# Exploring a nanobody interface with a DUF503 protein

The target is a DUF503 domain-containing protein from the Terrabacteria group: MPAFVGLLTIDLQIPGASTLKQKRSAVKSLRERLVRQFSASVAETDQLDDPRRATLAVACVSGDKKHVEKVLANIEAAACRDRDVIVEGAFAEIL

The starting binder is a nanobody: QVQLQESGGGLVQAGGSLRLSCAASGRTISTYTMGWFRQAPGKEREFVTAILPPDDITNYADSVKGRFTISRDNAKNTAYLQMNSLKPEDTAVYYCAGYRLDFSRPPEPYPYWGQGTQVTVSS

Computed backbone of the complex, before any changes:
């Protein structure tokens, strides 16, 4: 059975942050919630020096391609519900 | 391909209201995230709002929360932006944009954009 790896990239704004420390706190909180809720791998991978922006990468693996796609879409939706960040957009691919 | 066309822009006095429409053609928007962006002269384009399928979860920039409402009508293949309590700082060209998480093509956040509609709010 083949394994499918999905990669979701989420572009965020953090309107309540004016320092990198404040941004990192908001991003860490979101990342930890997504890991806990979806058992996904999550890291901040771009915009590291901008206190008001962040890019999250999210990876998910399954033997079922449709499952990977569904989980990643649910993760995007969960990020949109977070009160401390604004999801400006997202994109994804199967590796 | 999805083609997007904005309409409903114009001149309005501060405190007024305006509704923008984004008519889509080529494909139905029922599975697309639809968003609104704006760009004032001399400024970078900024995110305003988006609506995500299928549950129509909405996300708003802080500067417009409580004043703007995004919606869509899948039967008309159209997204809307209701703008209330308008302020001079809302003056901008407003762009409709869309994406779907499409796992089979090169990834980009919003591949489809309209041409824009001008909104001018006078004091």
């Amino acid at each position: 059975m083949p394994a499918f790896v999905g990669l979701l990239t989420i572009d965020l704004q953090i309107p309540g942050a004016s320092t990198l420390k404040q941004k990192r706190s908001a991003v860490k909180s979101l990342r930890e919630r997504l890991v806990r809720q979806f058992s996904a791998s999550v890291a901040e991978t771009d915009q590291l020096d901008d206190p008001r922006r962040a890019t999250l990468a999210v990876a998910c693996v399954s033997g079922d391609k449709k499952h990977v796609e569904k989980v990643l879409a649910n993760i995007e939706a969960a990020a949109c519900r977070d009160r401390d960040v604004i999801v400006e957009g997202a994109f994804a691919e199967i590796l | 391909q999805v083609q997007l066309q904005e309409s409903g822009g114009g001149l309005v006095q501060a405190g007024g209201s305006l509704r923008l429409s984004c008519a889509a053609s080529g494909r139905t928007i029922s599975t697309y995230t639809m968003g609104w962006f704006r760009q004032a002269p001399g400024k970078e384009r900024e995110f305003v709002t988006a609506i995500l399928p299928p549950d129509d979860i909405t996300n708003y920039a802080d500067s417009v929360k409580g004043r703007f409402t995004i919606s869509r009508d899948n039967a008309k293949n159209t997204a809307y932006l209701q703008m209330n309590s308008l302020k001079p700082e809302d003056t901008a060209v407003y762009y409709c944009a869309g994406y779907r998480l499409d796992f089979s093509r090169p990834p980009e956040p919003y591949p489809y954009w309209g041409q824009g509609t001008q909104v001018t709010v006078s004091s």

The site spans a helical face, including the target's Glu69, Glu76 and Arg81, and neighboring strands, chiefly Ile86 to Ile94. Numbering runs sequentially along each chain, not by an antibody scheme. All structures and binding effects here are computed predictions, not measurements.

## CDR3 and CDR2 across the site

What does F103M/Y110G do? The binder's Phe103 lies against the target's Glu69, Leu72 and Ala92 to Ile94, while Tyr110 hydrogen-bonds to the target's Glu88 backbone.

Prediction: The variant is far less likely to bind, by the model, and has no reliable pose. Losing both rings may remove too much packing surface, though their effects cannot be separated.

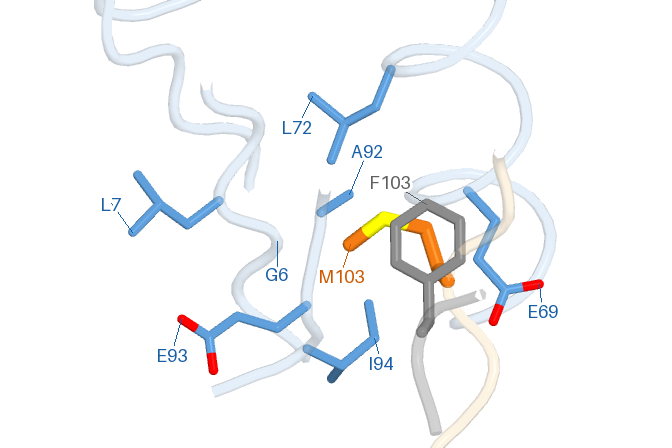
F103M laid onto the earlier pose near Glu69, Leu72 and Ile94, with the old side chain gray, the new one orange and target residues blue. Here and below, any dashes link polar atoms that lie close in one sampled model; the text goes by what most predictions agree on, which may be fewer bonds.

How does L101N/D102P fare? The binder's Leu101 nestles among the target's Leu8, Ala73, Ala90 and Phe91; Asp102 only grazes Ala92.

Prediction: Predicted affinity falls sharply, and the model cannot place the binder confidently. Proline may distort the loop, and asparagine is a polar substitute in a greasy patch, but neither is tested alone.

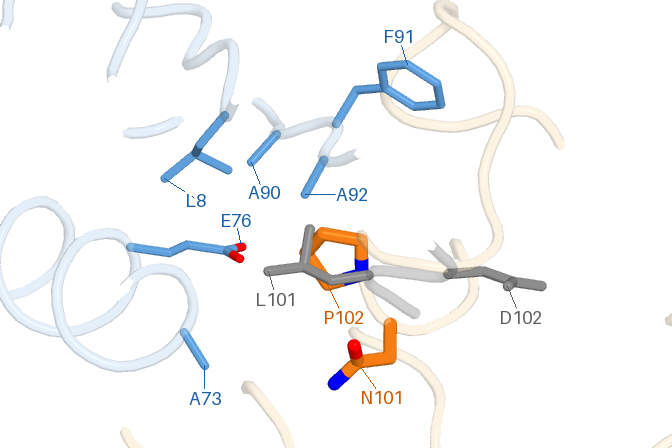
L101N/D102P beside the target's Leu8, Ala73 and Phe91.

What about L52I/I57Y in CDR2? Leu52 touches the target's Glu76 and Cys80, and Ile57 meets Ala77 and Arg81.

Prediction: The pair is expected to reduce affinity. Ile52 makes only glancing contact, and Tyr57 keeps Arg81 but not Ala77. The pose shifts, gaining a salt bridge from the binder's Glu44 to the target's Arg53 but losing contacts with Pro15 and Ile86. The new shapes may fit the helix poorly.

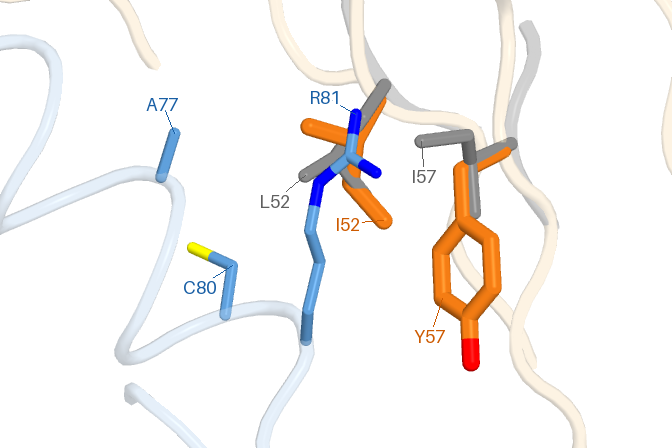
L52I/I57Y near the target's Ala77, Cys80 and Arg81, with the old binder laid onto the new pose.

## CDR3 between helix and strand

What happens with Y99R? The binder's Tyr99 hydrogen-bonds to the target's Glu76 and Ala90 backbone, and rests against Gly89.

Prediction: The variant is inferior by the score. Arg99 forms a salt bridge with Glu76 and keeps the Ala90 bond, but the Gly89 contact goes, as does Tyr110's bond to the target's Glu88. Here, charge pairing apparently does not repay the lost fit.

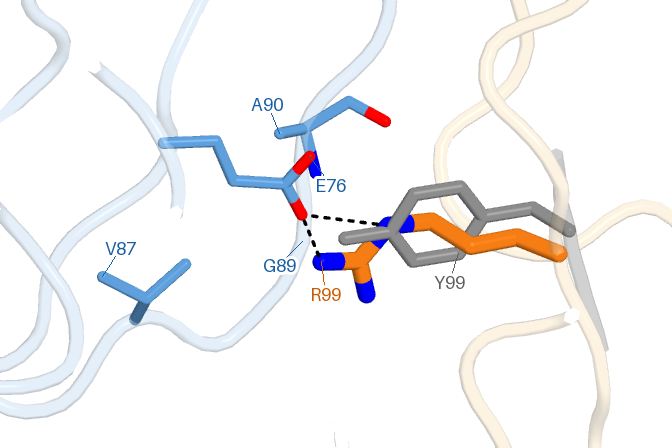
Y99R with the target's Glu76, Gly89 and Ala90.

How does the site respond to L101W/F103Y? The binder's Leu101 covers the patch around the target's Leu8, and Phe103 reaches from Leu72 to Ile94.

Prediction: These mutations are predicted to destabilize the complex. Trp101 touches more of the target and bonds to the Ala90 backbone, but Tyr103 loses Leu72, and Tyr99 loses packing against Glu76 and Gly89. Added bulk may displace its neighbors.

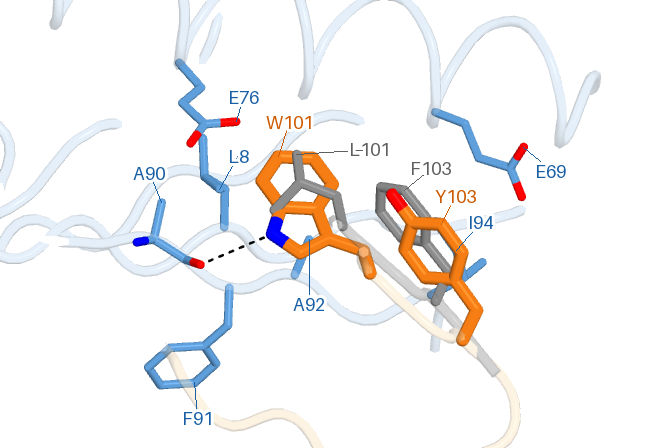
L101W/F103Y among the target's Leu8, Glu69, Glu76 and Ile94.

What comes of R105K/Y110W? The binder's Arg105 has no lasting target contact, and Tyr110 bonds to the target's Glu88 backbone.

Prediction: Predicted affinity rises, making this the best design so far. Trp110 keeps the bond and adds contact with Gly89, while Lys105 just brushes Ile94. Glycine leaves the strand exposed, which may suit a broad ring, though either mutation could contribute.

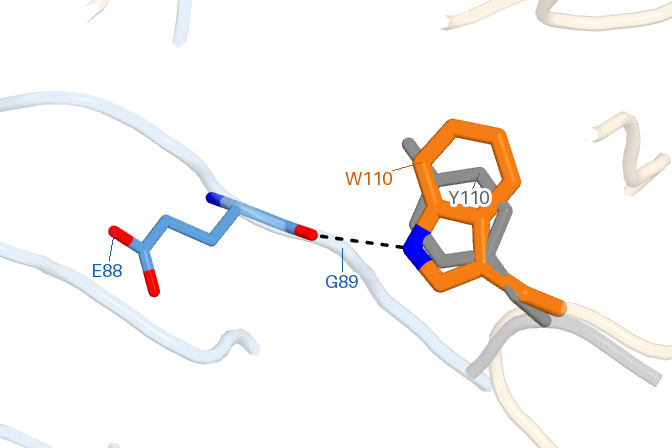
Y110W beside the target's Glu88 and Gly89.

Does K105D matter? The binder's Lys105 only skims the target's Ile94.

Prediction: The variant is more likely to bind, by the model, so Asp105 is carried forward with Trp110. Asp105 has no steady contact, so direct interactions do not explain the gain. The loop may settle differently: Tyr99 regains its bond to the target's Ala90 and Leu101 reaches Ala92, although the binder's Asp102 now approaches the like-charged Glu69.

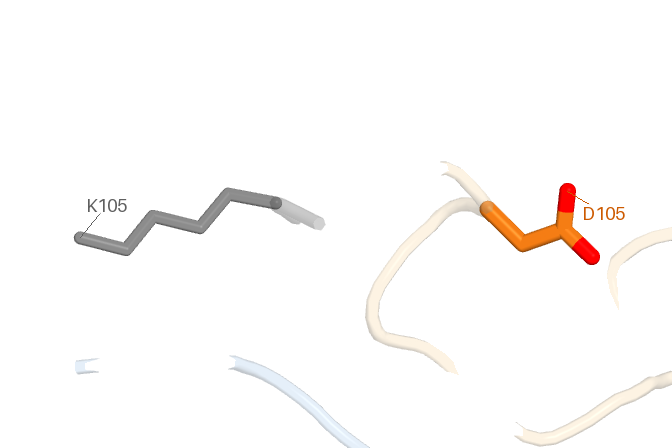
K105D, with the old binder laid onto the new pose and no target residue close enough to draw.

What does L101P do? The binder's Leu101 now touches the target's Leu8, Ala73, Glu76 and Ala90 to Ala92.

Prediction: It is expected to reduce affinity greatly, and no dependable pose emerges. Proline restricts the backbone and lacks an amide hydrogen, so it probably disrupts the loop's shape.

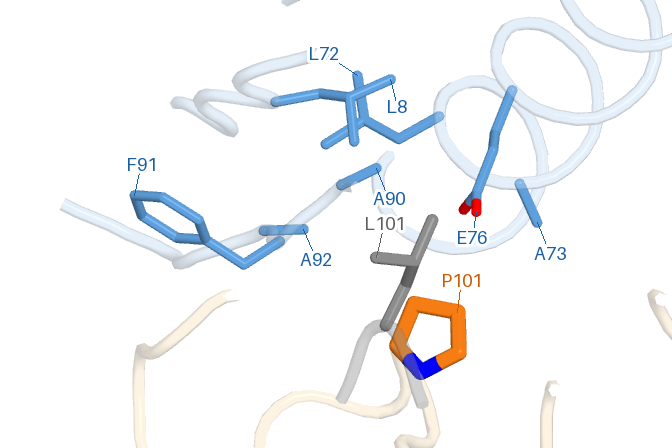
L101P near the target's Leu8, Ala73 and Phe91.

How about P107R? The binder's Pro107 sits against the target's Phe91 and Glu93.

Prediction: Predicted affinity falls. Arg107 keeps both contacts and forms a salt bridge with Glu93, but Phe103's backbone loses a hydrogen bond to the target's Glu69. Proline's rigidity may be worth more than an exposed ion pair.

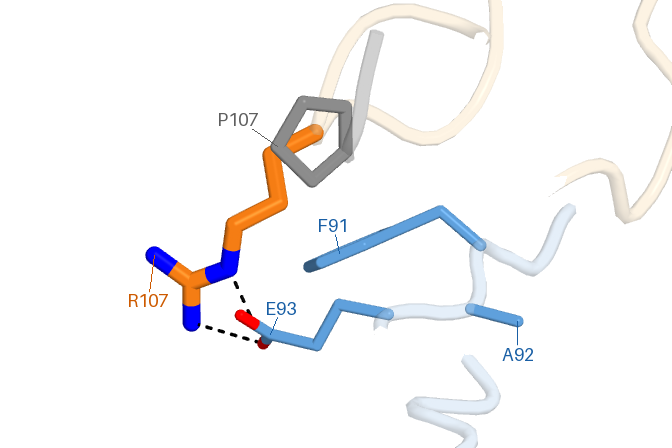
P107R with the target's Phe91, Ala92 and Glu93.

What changes with L101M? The binder's Leu101 fills the space between the target's Leu8, Ala73 and Ala90.

Prediction: The variant is less likely to bind, by the model. Met101 keeps most contacts but loses Ala90, and Tyr99 loses both the target's Gly89 and its Ala90 backbone bond. Flexible methionine may support its neighbor less well than branched leucine.

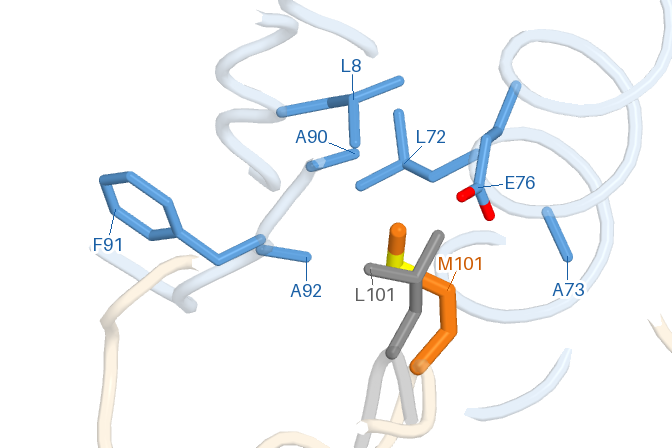
L101M among the target's Leu8, Ala73, Ala90 and Phe91.

What happens when Y99R/L101N are combined? The binder's Tyr99 and Leu101 both contact the target's Glu76 and Ala90, with leucine also reaching Leu8.

Prediction: Predicted affinity is about unchanged, and the best design so far stays. Arg99 pairs with Glu76 and bonds to Ala90, while Asn101 merely grazes Ala73. The contacts do not explain this tolerance, but it suggests that leucine is not indispensable and that mutations depend on context.

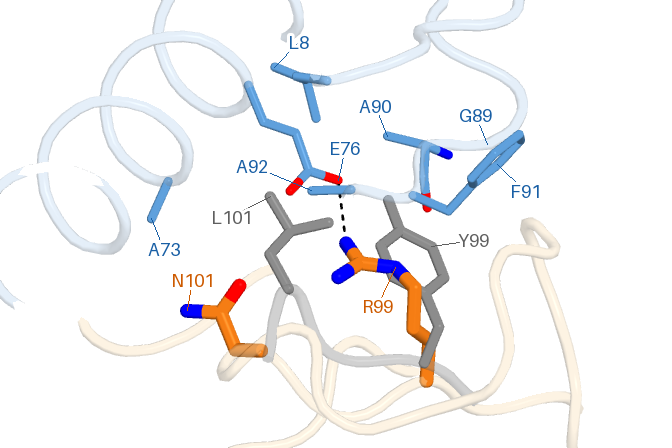
Y99R/L101N near the target's Leu8, Ala73, Glu76 and Ala90.

## The Cys80 helix and the Phe91 strand

How does L52I/P107S fare? The binder's Leu52 meets the target's Glu76 and Cys80, and Pro107 covers Phe91 and Glu93.

Prediction: The variant is far inferior by the score. Ile52 retains only Cys80, Ser107 makes no steady contact, and the binder's Asn59 loses its bond to the target's Val87. Packing seems to erode in both loops.

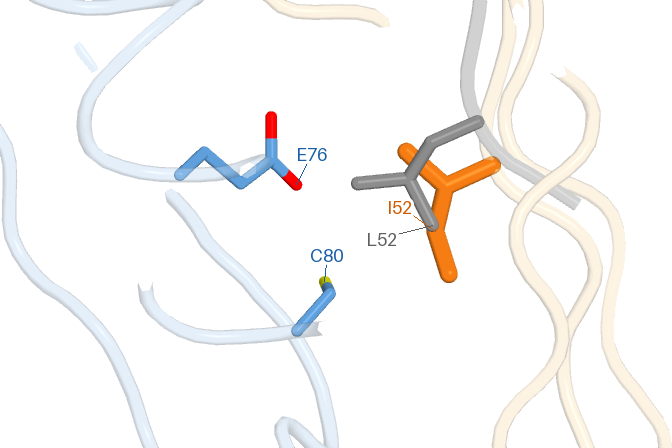
L52I beside the target's Glu76 and Cys80.

What about P107R/E108D? The binder's Pro107 rests on the target's Phe91 and Glu93, while Glu108 lightly touches Phe91.

Prediction: The pair is predicted to destabilize the complex severely. Both new residues only skim Phe91, no salt bridge forms, and Tyr99 loses its bond to the target's Ala90. Shortening the neighboring side chain may compound the loss of proline.

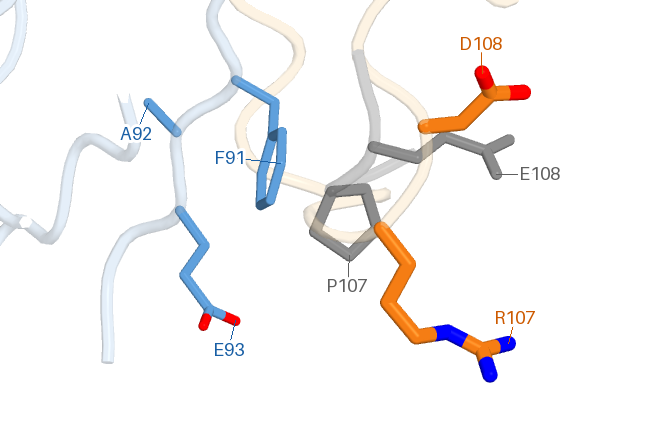
P107R/E108D near the target's Phe91 and Glu93.

Does I57V make a difference? The binder's Ile57 lies against the target's Ala77 and Arg81.

Prediction: The variant is about level by the score and is not kept. Val57 holds both contacts and adds Cys80, so isoleucine's extra carbon appears unnecessary.

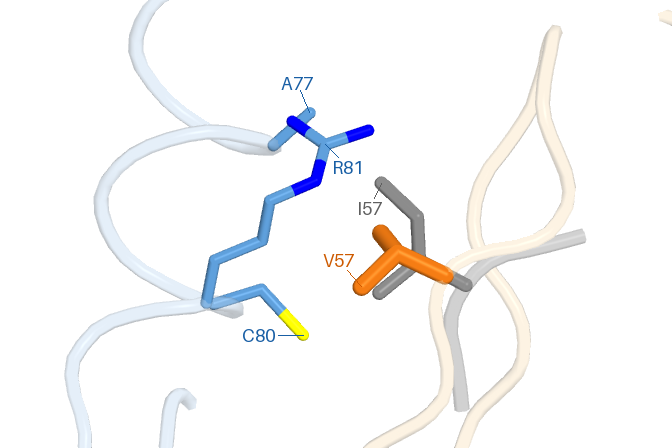
I57V with the target's Ala77, Cys80 and Arg81.

And I57V/N59S? Beside Ile57's contacts with Ala77 and Arg81, the binder's Asn59 touches the target's Ile86 and Val87 and bonds to the Val87 backbone.

Prediction: The pair is expected to enhance affinity and becomes the best design so far. Val57 again reaches Cys80, Ser59 keeps only the backbone bond, and Phe103 gains the target's Gly6. Since I57V alone is neutral, serine probably supplies the gain, at least alongside valine, perhaps by making the same bond with less bulk.

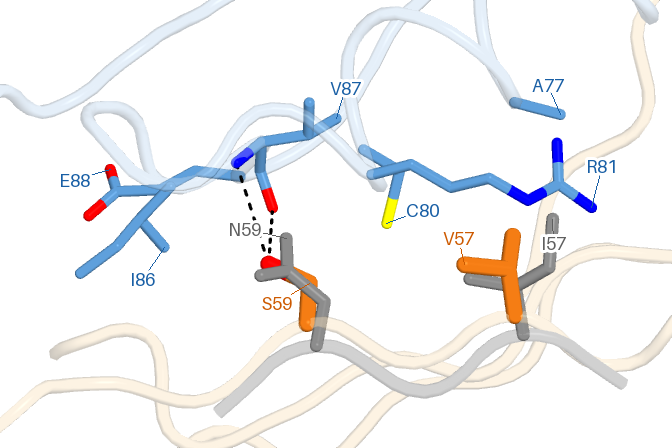
I57V/N59S near the target's Cys80, Arg81, Ile86 and Val87.

What follows from P106S/P107R? The binder's Pro106 has no stable contact, whereas Pro107 meets the target's Phe91 and Glu93.

Prediction: Predicted affinity falls steeply. Ser106 stays clear of the target and Arg107 pairs with Glu93, but Phe103 loses the target's Gly6 and Lys65. Removing both prolines probably loosens CDR3.

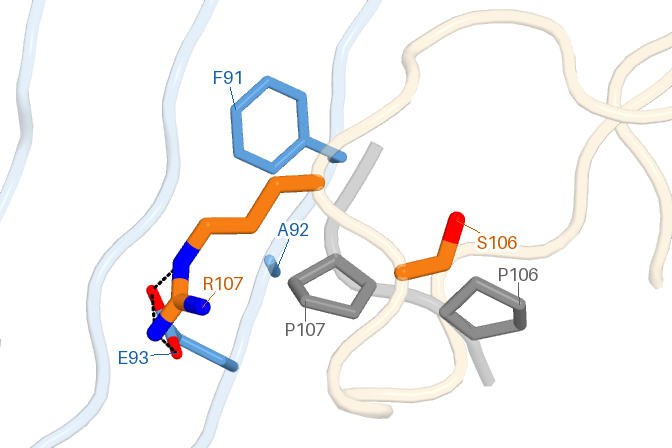
P106S/P107R beside the target's Phe91 and Glu93.

What does Y99R/P107R do? The binder's Tyr99 bonds to the target's Glu76 and Ala90, and Pro107 lies on Phe91 and Glu93.

Prediction: The variant is much less likely to bind, by the model. Arg99 pairs with Glu76, but Arg107 has no steady contact, and Leu101 loses the target's Leu8, Glu76 and Ala90. Two long, flexible side chains may unseat the loop between them.

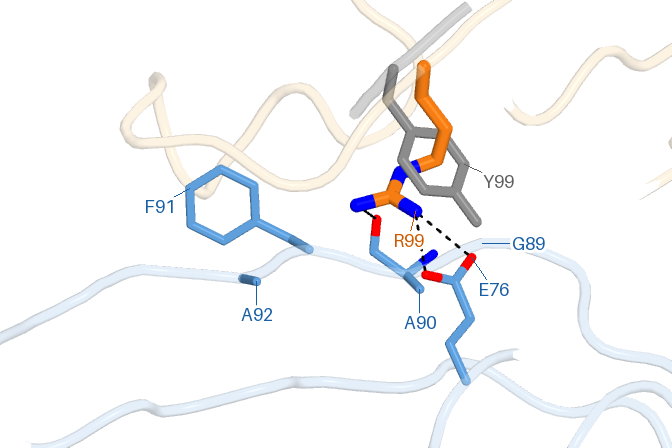
Y99R with the target's Glu76, Gly89 and Ala90.

## What this target wants

The best design overall carries I57V/N59S/R105D/Y110W, has a confidently modelled interface and is predicted to be far more likely to bind than the start: QVQLQESGGGLVQAGGSLRLSCAASGRTISTYTMGWFRQAPGKEREFVTAILPPDDVTSYADSVKGRFTISRDNAKNTAYLQMNSLKPEDTAVYYCAGYRLDFSDPPEPWPYWGQGTQVTVSS

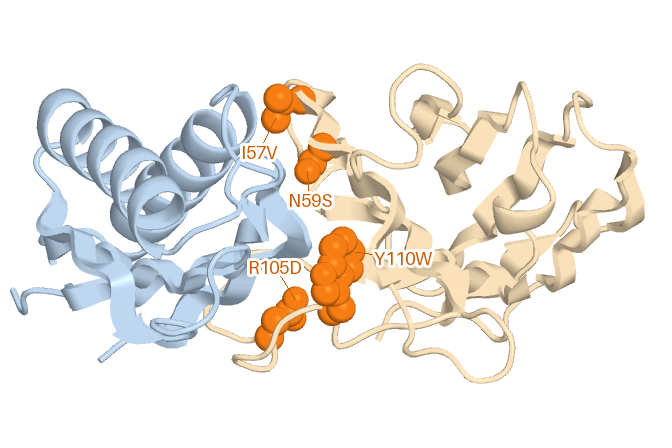
The whole final complex, with the target pale blue, the binder pale orange and side chains that differ from the start as orange spheres.

The predictions favor a CDR3 that fits closely between helix and strand. Tyr99 links the target's Glu76 to the Ala90 backbone, Leu101 covers the Leu8 patch, and Phe103 spans Leu72 to Ile94. They also favor rigid Pro107 against the target's Phe91, a broad Trp110 over Glu88 and Gly89, and aspartate over lysine at binder position 105.

In CDR2, they favor Leu52 and a compact hydrophobic residue at 57 near the target's Cys80, with a small hydrogen-bonding residue at 59 facing Val87. The binder's Asp55 pairs with the target's Arg81, and framework Phe47 covers Ile86, though neither is varied.

The model disfavors proline at 101, replacing Pro107, and removing the rings at 103 and 110 together. Arginines at 99 or 107 can form salt bridges with the target's glutamates, yet no variant carrying them improves predicted affinity.